# Recognizing a helical surface on a YutG/PgpA domain

The YutG/PgpA domain-containing protein from Euryarchaeota offers a site where aromatic and aliphatic side chains project from helices, bordered by loops and charged groups. A binder has to cover these uneven, oily shapes while leaving the nearby polar atoms paired or open to water. The candidate here is a helical minibinder of 67 residues.

Target sequence: MNAQELLQKLESKGVTLEAMLDTAMELYIGEEKEAAREKLRGLMLRYLNDINVQALLMAALLLEEGFKVEGDPVNLVADELIGINLAEYIGGKMALFNFFYYDTRKPGILAELPPFLDDAIGGFIAGCMTKLFEGEL

Starting binder: SREELRAALKRFEGHLEEALAQGKTPDDPSFVEIAKQFTAEELRVIVRKYPFFQDFAKEVMGVDPNQ

A model of the two together, with the target as the first chain:
Amino acid sequence: MNAQELLQKLESKGVTLEAMLDTAMELYIGEEKEAAREKLRGLMLRYLNDINVQALLMAALLLEEGFKVEGDPVNLVADELIGINLAEYIGGKMALFNFFYYDTRKPGILAELPPFLDDAIGGFIAGCMTKLFEGEL
Amino acid sequence: SREELRAALKRFEGHLEEALAQGKTPDDPSFVEIAKQFTAEELRVIVRKYPFFQDFAKEVMGVDPNQ
């Protein structure tokens, strides 16, 4: 699978690259917001080509389509674990604070997505947002 | 200086590592006390990388850190 094939699957669920960028930029802090958006676009495209990111995003897509959750099982946390792993893989351990922040605030499309996609996309965004400044030191 | 800002960011990340080990969530009120340990310039750099911290920084600074 390549990034374009993955994006086509995400787009069928309403998750476009632009929607992810809009969502991420709602919580962006700093000047030069358009320049930051373009850097973030490059990071997102880079990580959409990473096989581990592809596998974790595909796991969320497949679970959302095929895993039936009847009722509201209080001990289901698998969706959060996918998001945590995406955020940590991309942005390191400290990205988890940004992941929980996105999960609490639910900007943009995160407020509209079903559970597995919400957490996975939130983790992907939080990881990339944390990575955005890694070279700024 | 940039070296001082880099050191401040690393010091802040040390606080995050301790908070994670203690099971703190990003809304933990103790982050206000952490924010007081940094200058306004340092807080502006910190919130760029860690947006969750912006409300704590704003409380300590009295102004929006992204201004």

All structures and changes in binding described here come from a computational model that assesses predicted interfaces, and none is measured. Each mutant is made from, and compared with, the working design, meaning the best binder so far.

## The helical face around target K93 and F97

The mutant E17S/F31I underperforms the starting binder in silico. On binder helix 1, E17 forms a salt bridge with target K93, whereas the short, neutral serine only grazes K93 and M94. On helix 2, F31 rests against target F97, which isoleucine hardly reaches. Binder P26 picks up a contact with F97, but this apparently does not compensate. Either swap could account for the loss.

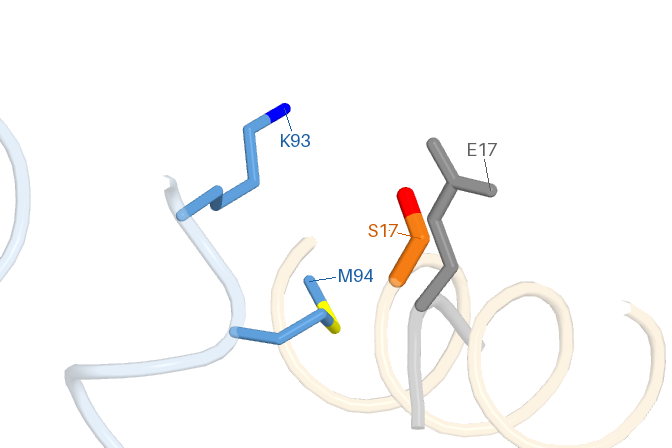
E17S beside target K93 and M94, with the old side chain in gray, the new one in orange and target residues in blue. Here and below, any dashes link polar atoms that lie close in one sampled model; the text goes by what most predictions agree on, which may be fewer bonds.

## Helices 3 and 4 against target I29, Y101 and F133

With V47M/R48Y, the modelled interaction gets weaker. Both positions lie on binder helix 3, where V47 meets target I29, and R48 lies against I29 and F133. The mutant cannot be placed reliably on the target, so its contacts are unknown. A longer methionine or a broad tyrosine ring may be hard to accommodate here.

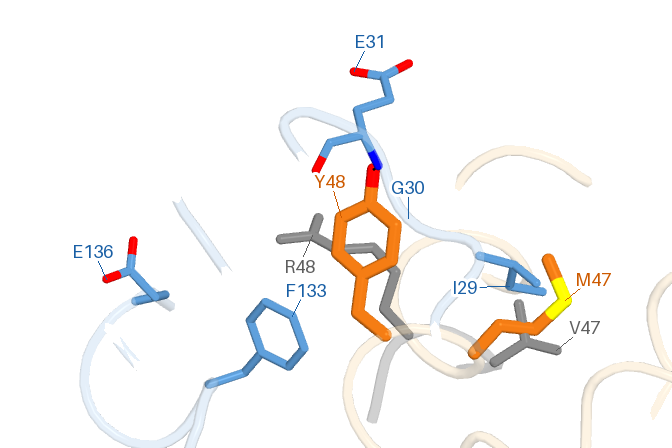
V47M and R48Y near target I29, G30, E31, F133 and E136.

F56H is predicted to be harmless, though it offers no advantage and is not kept. Neither ring at this helix 4 position holds a steady contact with the target, which may explain the tolerance. Elsewhere, binder P26 reaches target F97 and binder R48 reaches target G30, with no evident benefit.

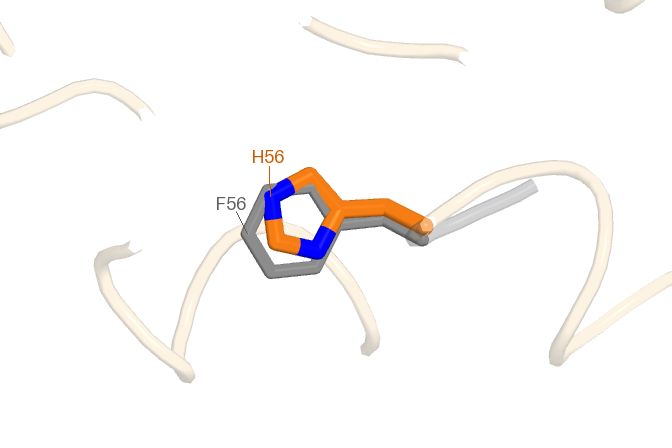
F56H on the binder, with no target residue near enough to be drawn.

K49L/P51L brings a predicted loss. At the end of binder helix 3, K49 leans on target F133 and hydrogen bonds through its backbone to target N98, while P51 opens helix 4 against target Y101. With the two leucines, no dependable arrangement emerges. Proline restricts the backbone and suits the start of a helix, so replacing it may loosen this corner, but the lysine swap could matter as much.

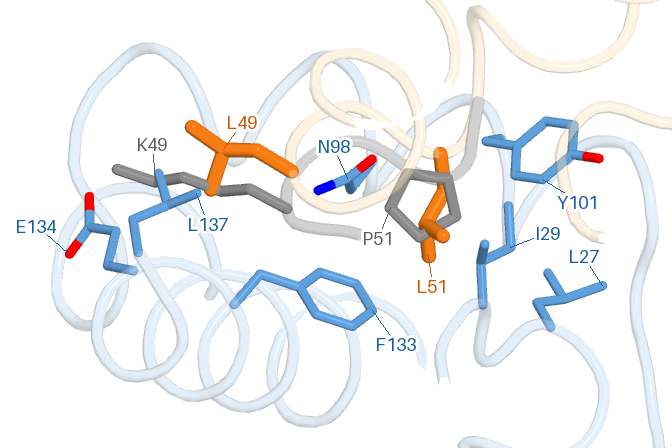
K49L and P51L among target I29, N98, Y101 and F133.

The mutant Y50M/P51L is predicted to be harmful. It removes the binder loop tyrosine that touches target M94 along with the proline that meets target Y101, and the binder's placement becomes uncertain. Sharing P51L with the previous mutant casts suspicion on that swap, although neither pair isolates it.

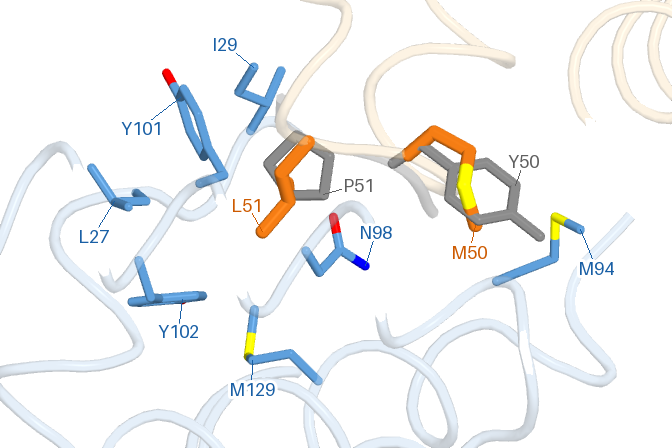
Y50M and P51L with target I29, M94, N98 and Y101.

R48Q/N66Y leaves the modelled interaction about as strong as before. Glutamine at binder position 48 keeps target F133 but lets go of I29. In the binder's tail, tyrosine extends the asparagine's contact with target I29 to G30 and E31, and at the other end of the chain R2 meets target L137. These gains and losses may cancel, or each may matter little. Neither swap is carried forward.

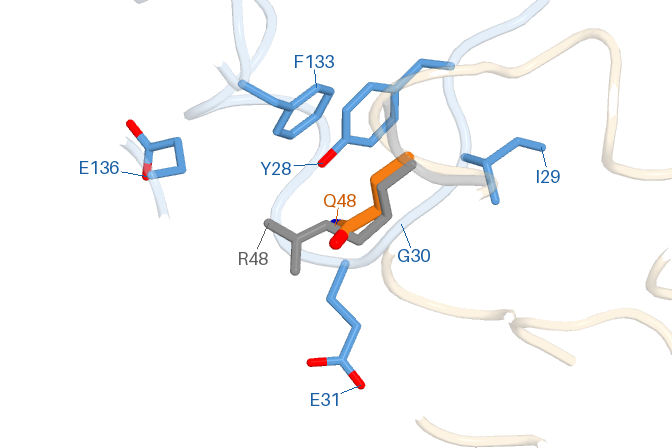
R48Q near target I29, G30, E31 and F133.

## Around target M94, F97 and N98

L20W/Y50H performs on a par with the working design in silico and is set aside. On binder helix 1, L20 touches target K93 and F97, while the larger tryptophan covers L96, F97 and F100. Histidine preserves the contact of binder Y50 with target M94. Binder E13 also reaches M94, and binder P26 reaches F97. The site seems to have room for an indole, but broader coverage brings no predicted gain in this pair.

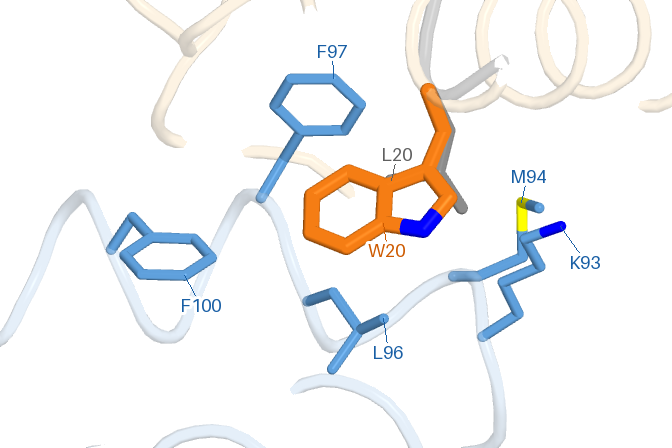
L20W facing target K93, M94, L96, F97 and F100.

The single swap K49I causes a large predicted loss. The lysine's contact with target F133 and its backbone hydrogen bond to N98 give way to a complex with no trustworthy geometry. Isoleucine has the same backbone groups, so the cause presumably lies in the side chain. A slender, flexible lysine can lie along a ring and leave its charge in water. A branched hydrocarbon cannot do the same, which would also fit the K49L/P51L result.

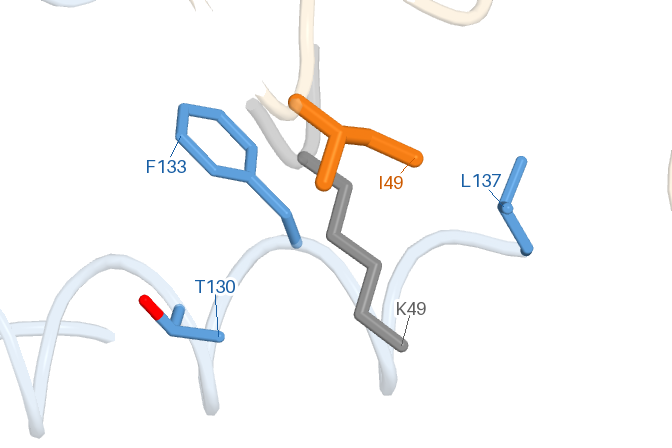
K49I alongside target T130, F133 and L137.

P51E/F52V weakens the modelled interaction. Where binder P51 meets target Y101, glutamate adds L27, I29 and a backbone hydrogen bond to N98. Valine still touches target F97 and Y101, as F52 does. Around F97, binder P26 and F53 come into contact while F31 drops away. The contacts alone do not explain the loss, though valine may fill the space between aromatic rings less well, or the helix may miss its proline.

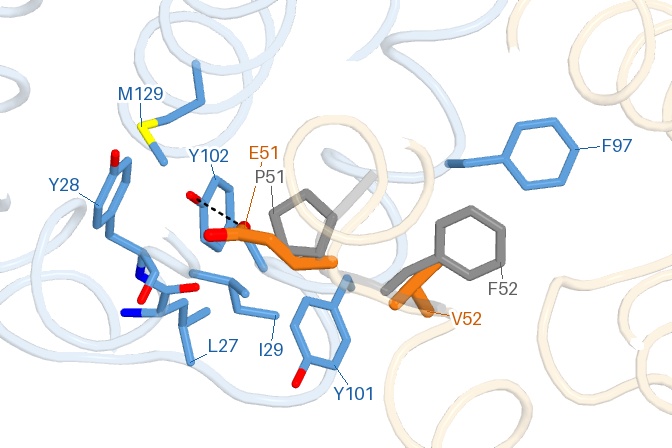
P51E and F52V with target L27, I29, F97 and Y101.

## The hydrophobic side of helices 1 and 2

L16P underperforms by a wide margin in silico. Binder L16 sits within helix 1 and nestles against target M94 and F97, but the proline mutant has no well-defined position on the target. Proline lacks the amide hydrogen needed inside a helix, so it probably distorts the scaffold as well as removing the leucine's surface.

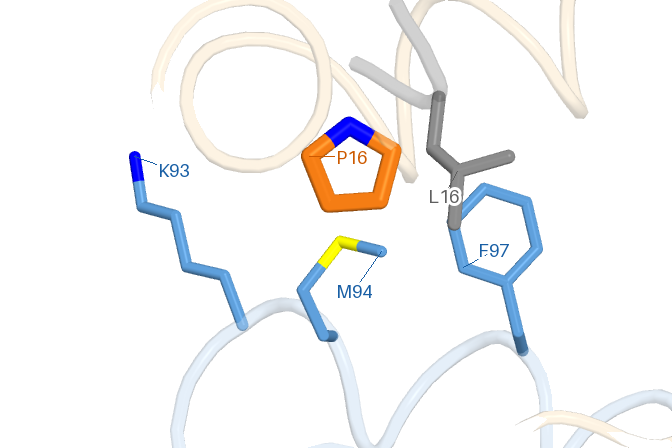
L16P near target K93, M94 and F97, with the old binder laid onto the new pose.

At the same position, L16F gives a predicted loss, smaller than that from proline. Phenylalanine is hydrophobic and compatible with a helix, yet no reliable arrangement replaces the leucine's fit against target M94 and F97. Together, the two swaps suggest that this spot depends on size and shape as well as oiliness.

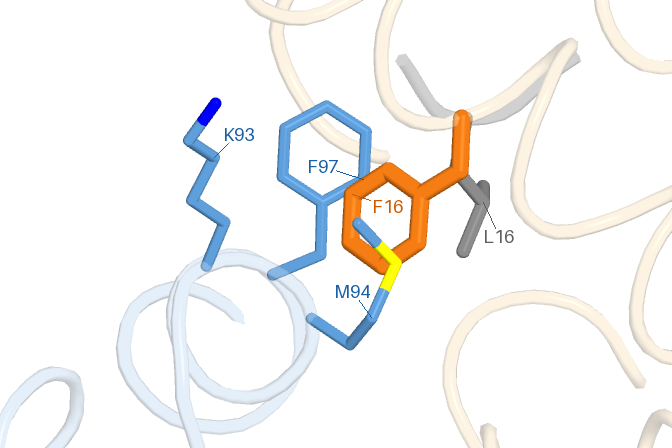
L16F opposite target K93, M94 and F97.

The modelled interaction gets weaker with L9P. Earlier on binder helix 1, L9 touches L137 at the end of the target chain. The mutant's contacts cannot be assigned with confidence. Since proline may damage the helix itself, the result says little about the value of that particular leucine contact.

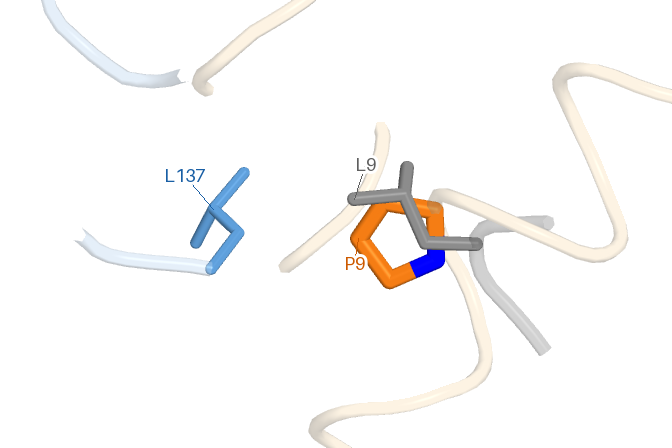
L9P next to target L137.

F31M is predicted to be neutral and is not retained. Methionine on binder helix 2 only brushes target F97, where phenylalanine rests against it, and binder P26 gains a contact with that ring. An aromatic side chain at position 31 thus seems dispensable. The earlier loss with E17S/F31I may therefore owe more to the serine, or to isoleucine's branched shape, than to the missing ring.

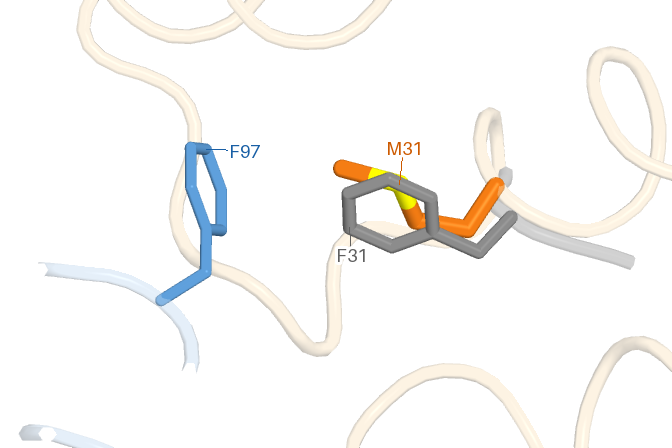
F31M beside target F97.

## Between target I29 and F133

On its own, R48Y underperforms in silico. The binder's arginine spans target I29 and F133, whereas tyrosine again leaves the placement of the binder in doubt. This swap is thus sufficient for a predicted loss without V47M. Given that glutamine is tolerated in R48Q/N66Y, the rigid, bulky ring is a likelier cause than the missing charge.

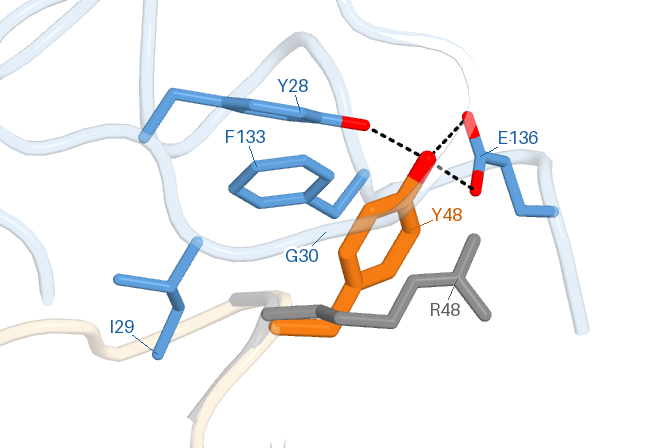
R48Y among target Y28, I29, G30, F133 and E136.

L9F/R48L makes little difference to predicted binding. Phenylalanine at binder position 9 maintains the contact with target L137. Leucine at 48, like glutamine, keeps target F133 and gives up I29, while binder K49 adds target T130. This supports the idea that position 48 can manage with several nonaromatic side chains. The starting binder remains the working design.

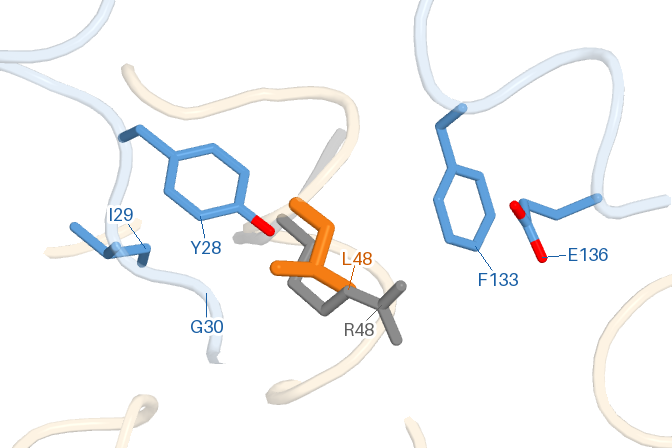
R48L with target Y28, I29, G30, F133 and E136.

## The binder's loops near target F100 and I29

P26S/F53L produces a large predicted gain. In the loop after binder helix 1, P26 touches target F100. Serine instead lies against F97 and hydrogen bonds to the backbone of target Y101, while neighboring binder T25 takes over F100. Farther away, binder R2 bonds to the backbone of target E136, and binder K49 reaches target T130.

Position 53, on helix 4, has no steady target contact as either phenylalanine or leucine, though it could influence how the binder's helices settle together. The serine's hydrogen bond is an attractive explanation, but neither swap is tested alone. Both enter the working design.

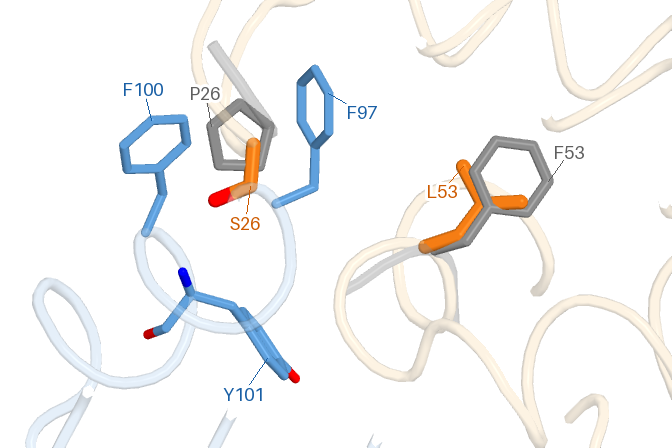
P26S and F53L with target F97, F100 and Y101.

Adding P65L gives a mutant that outperforms this new working design in silico, and the swap is kept. Proline in the binder's tail has no lasting target contact, and leucine only skims target I29. Elsewhere, binder R2 and L5 settle against target L137 and binder P51 meets target N98, while binder R48 and N66 release I29. The benefit may therefore be indirect, perhaps because a less constrained tail lets the binder seat differently.

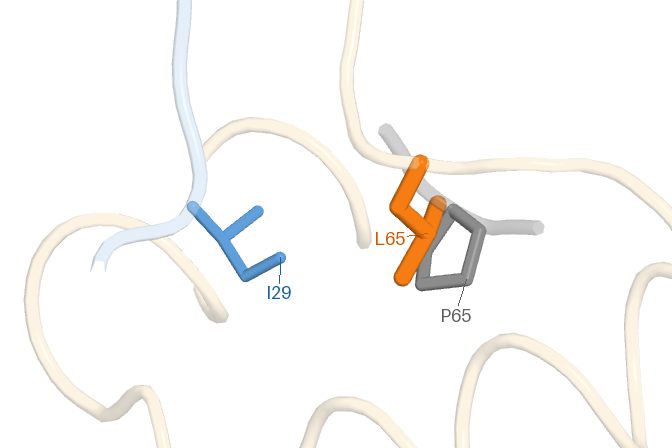
P65L near target I29.

## The interface as a whole

The best design overall carries P26S/F53L/P65L. It far outperforms the starting binder in silico, and its interface is predicted with confidence.

Final binder: SREELRAALKRFEGHLEEALAQGKTSDDPSFVEIAKQFTAEELRVIVRKYPFLQDFAKEVMGVDLNQ

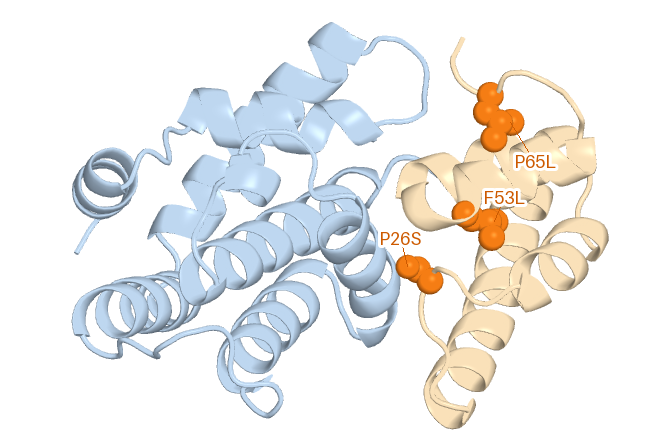
The final complex, with the target in pale blue, the binder in pale orange and side chains that differ from the start as orange spheres.

The predictions favor well-fitted hydrophobic cover for target M94, F97 and Y101, supplied by binder L16, L20, F31, Y50, P51 and F52. Leucine is preferred at 16, while 31 accepts methionine, and 20 and 50 accept tryptophan and histidine together. P51 and F52 are best retained, although the evidence comes from paired swaps. Against target F133, the model favors lysine at binder position 49 and a nonaromatic side chain at 48, with the start of helix 1 covering target L137.

Polar contacts surround this cover in the final model. Binder S26 bonds to the backbone of target Y101, the backbones of binder K49 and F52 bond to target N98, and binder Q54 bonds to target L27 and Y101. Binder R48 and D55 form salt bridges with target E136 and R105, respectively, while binder E17 now rests on target M94 instead of pairing with K93.

The favored combination is a small polar serine at 26 with leucines at 53 and 65, even though those leucines make little or no direct contact. The predictions argue against proline within helix 1, phenylalanine at 16, tyrosine at 48 and a branched hydrocarbon at 49, especially isoleucine.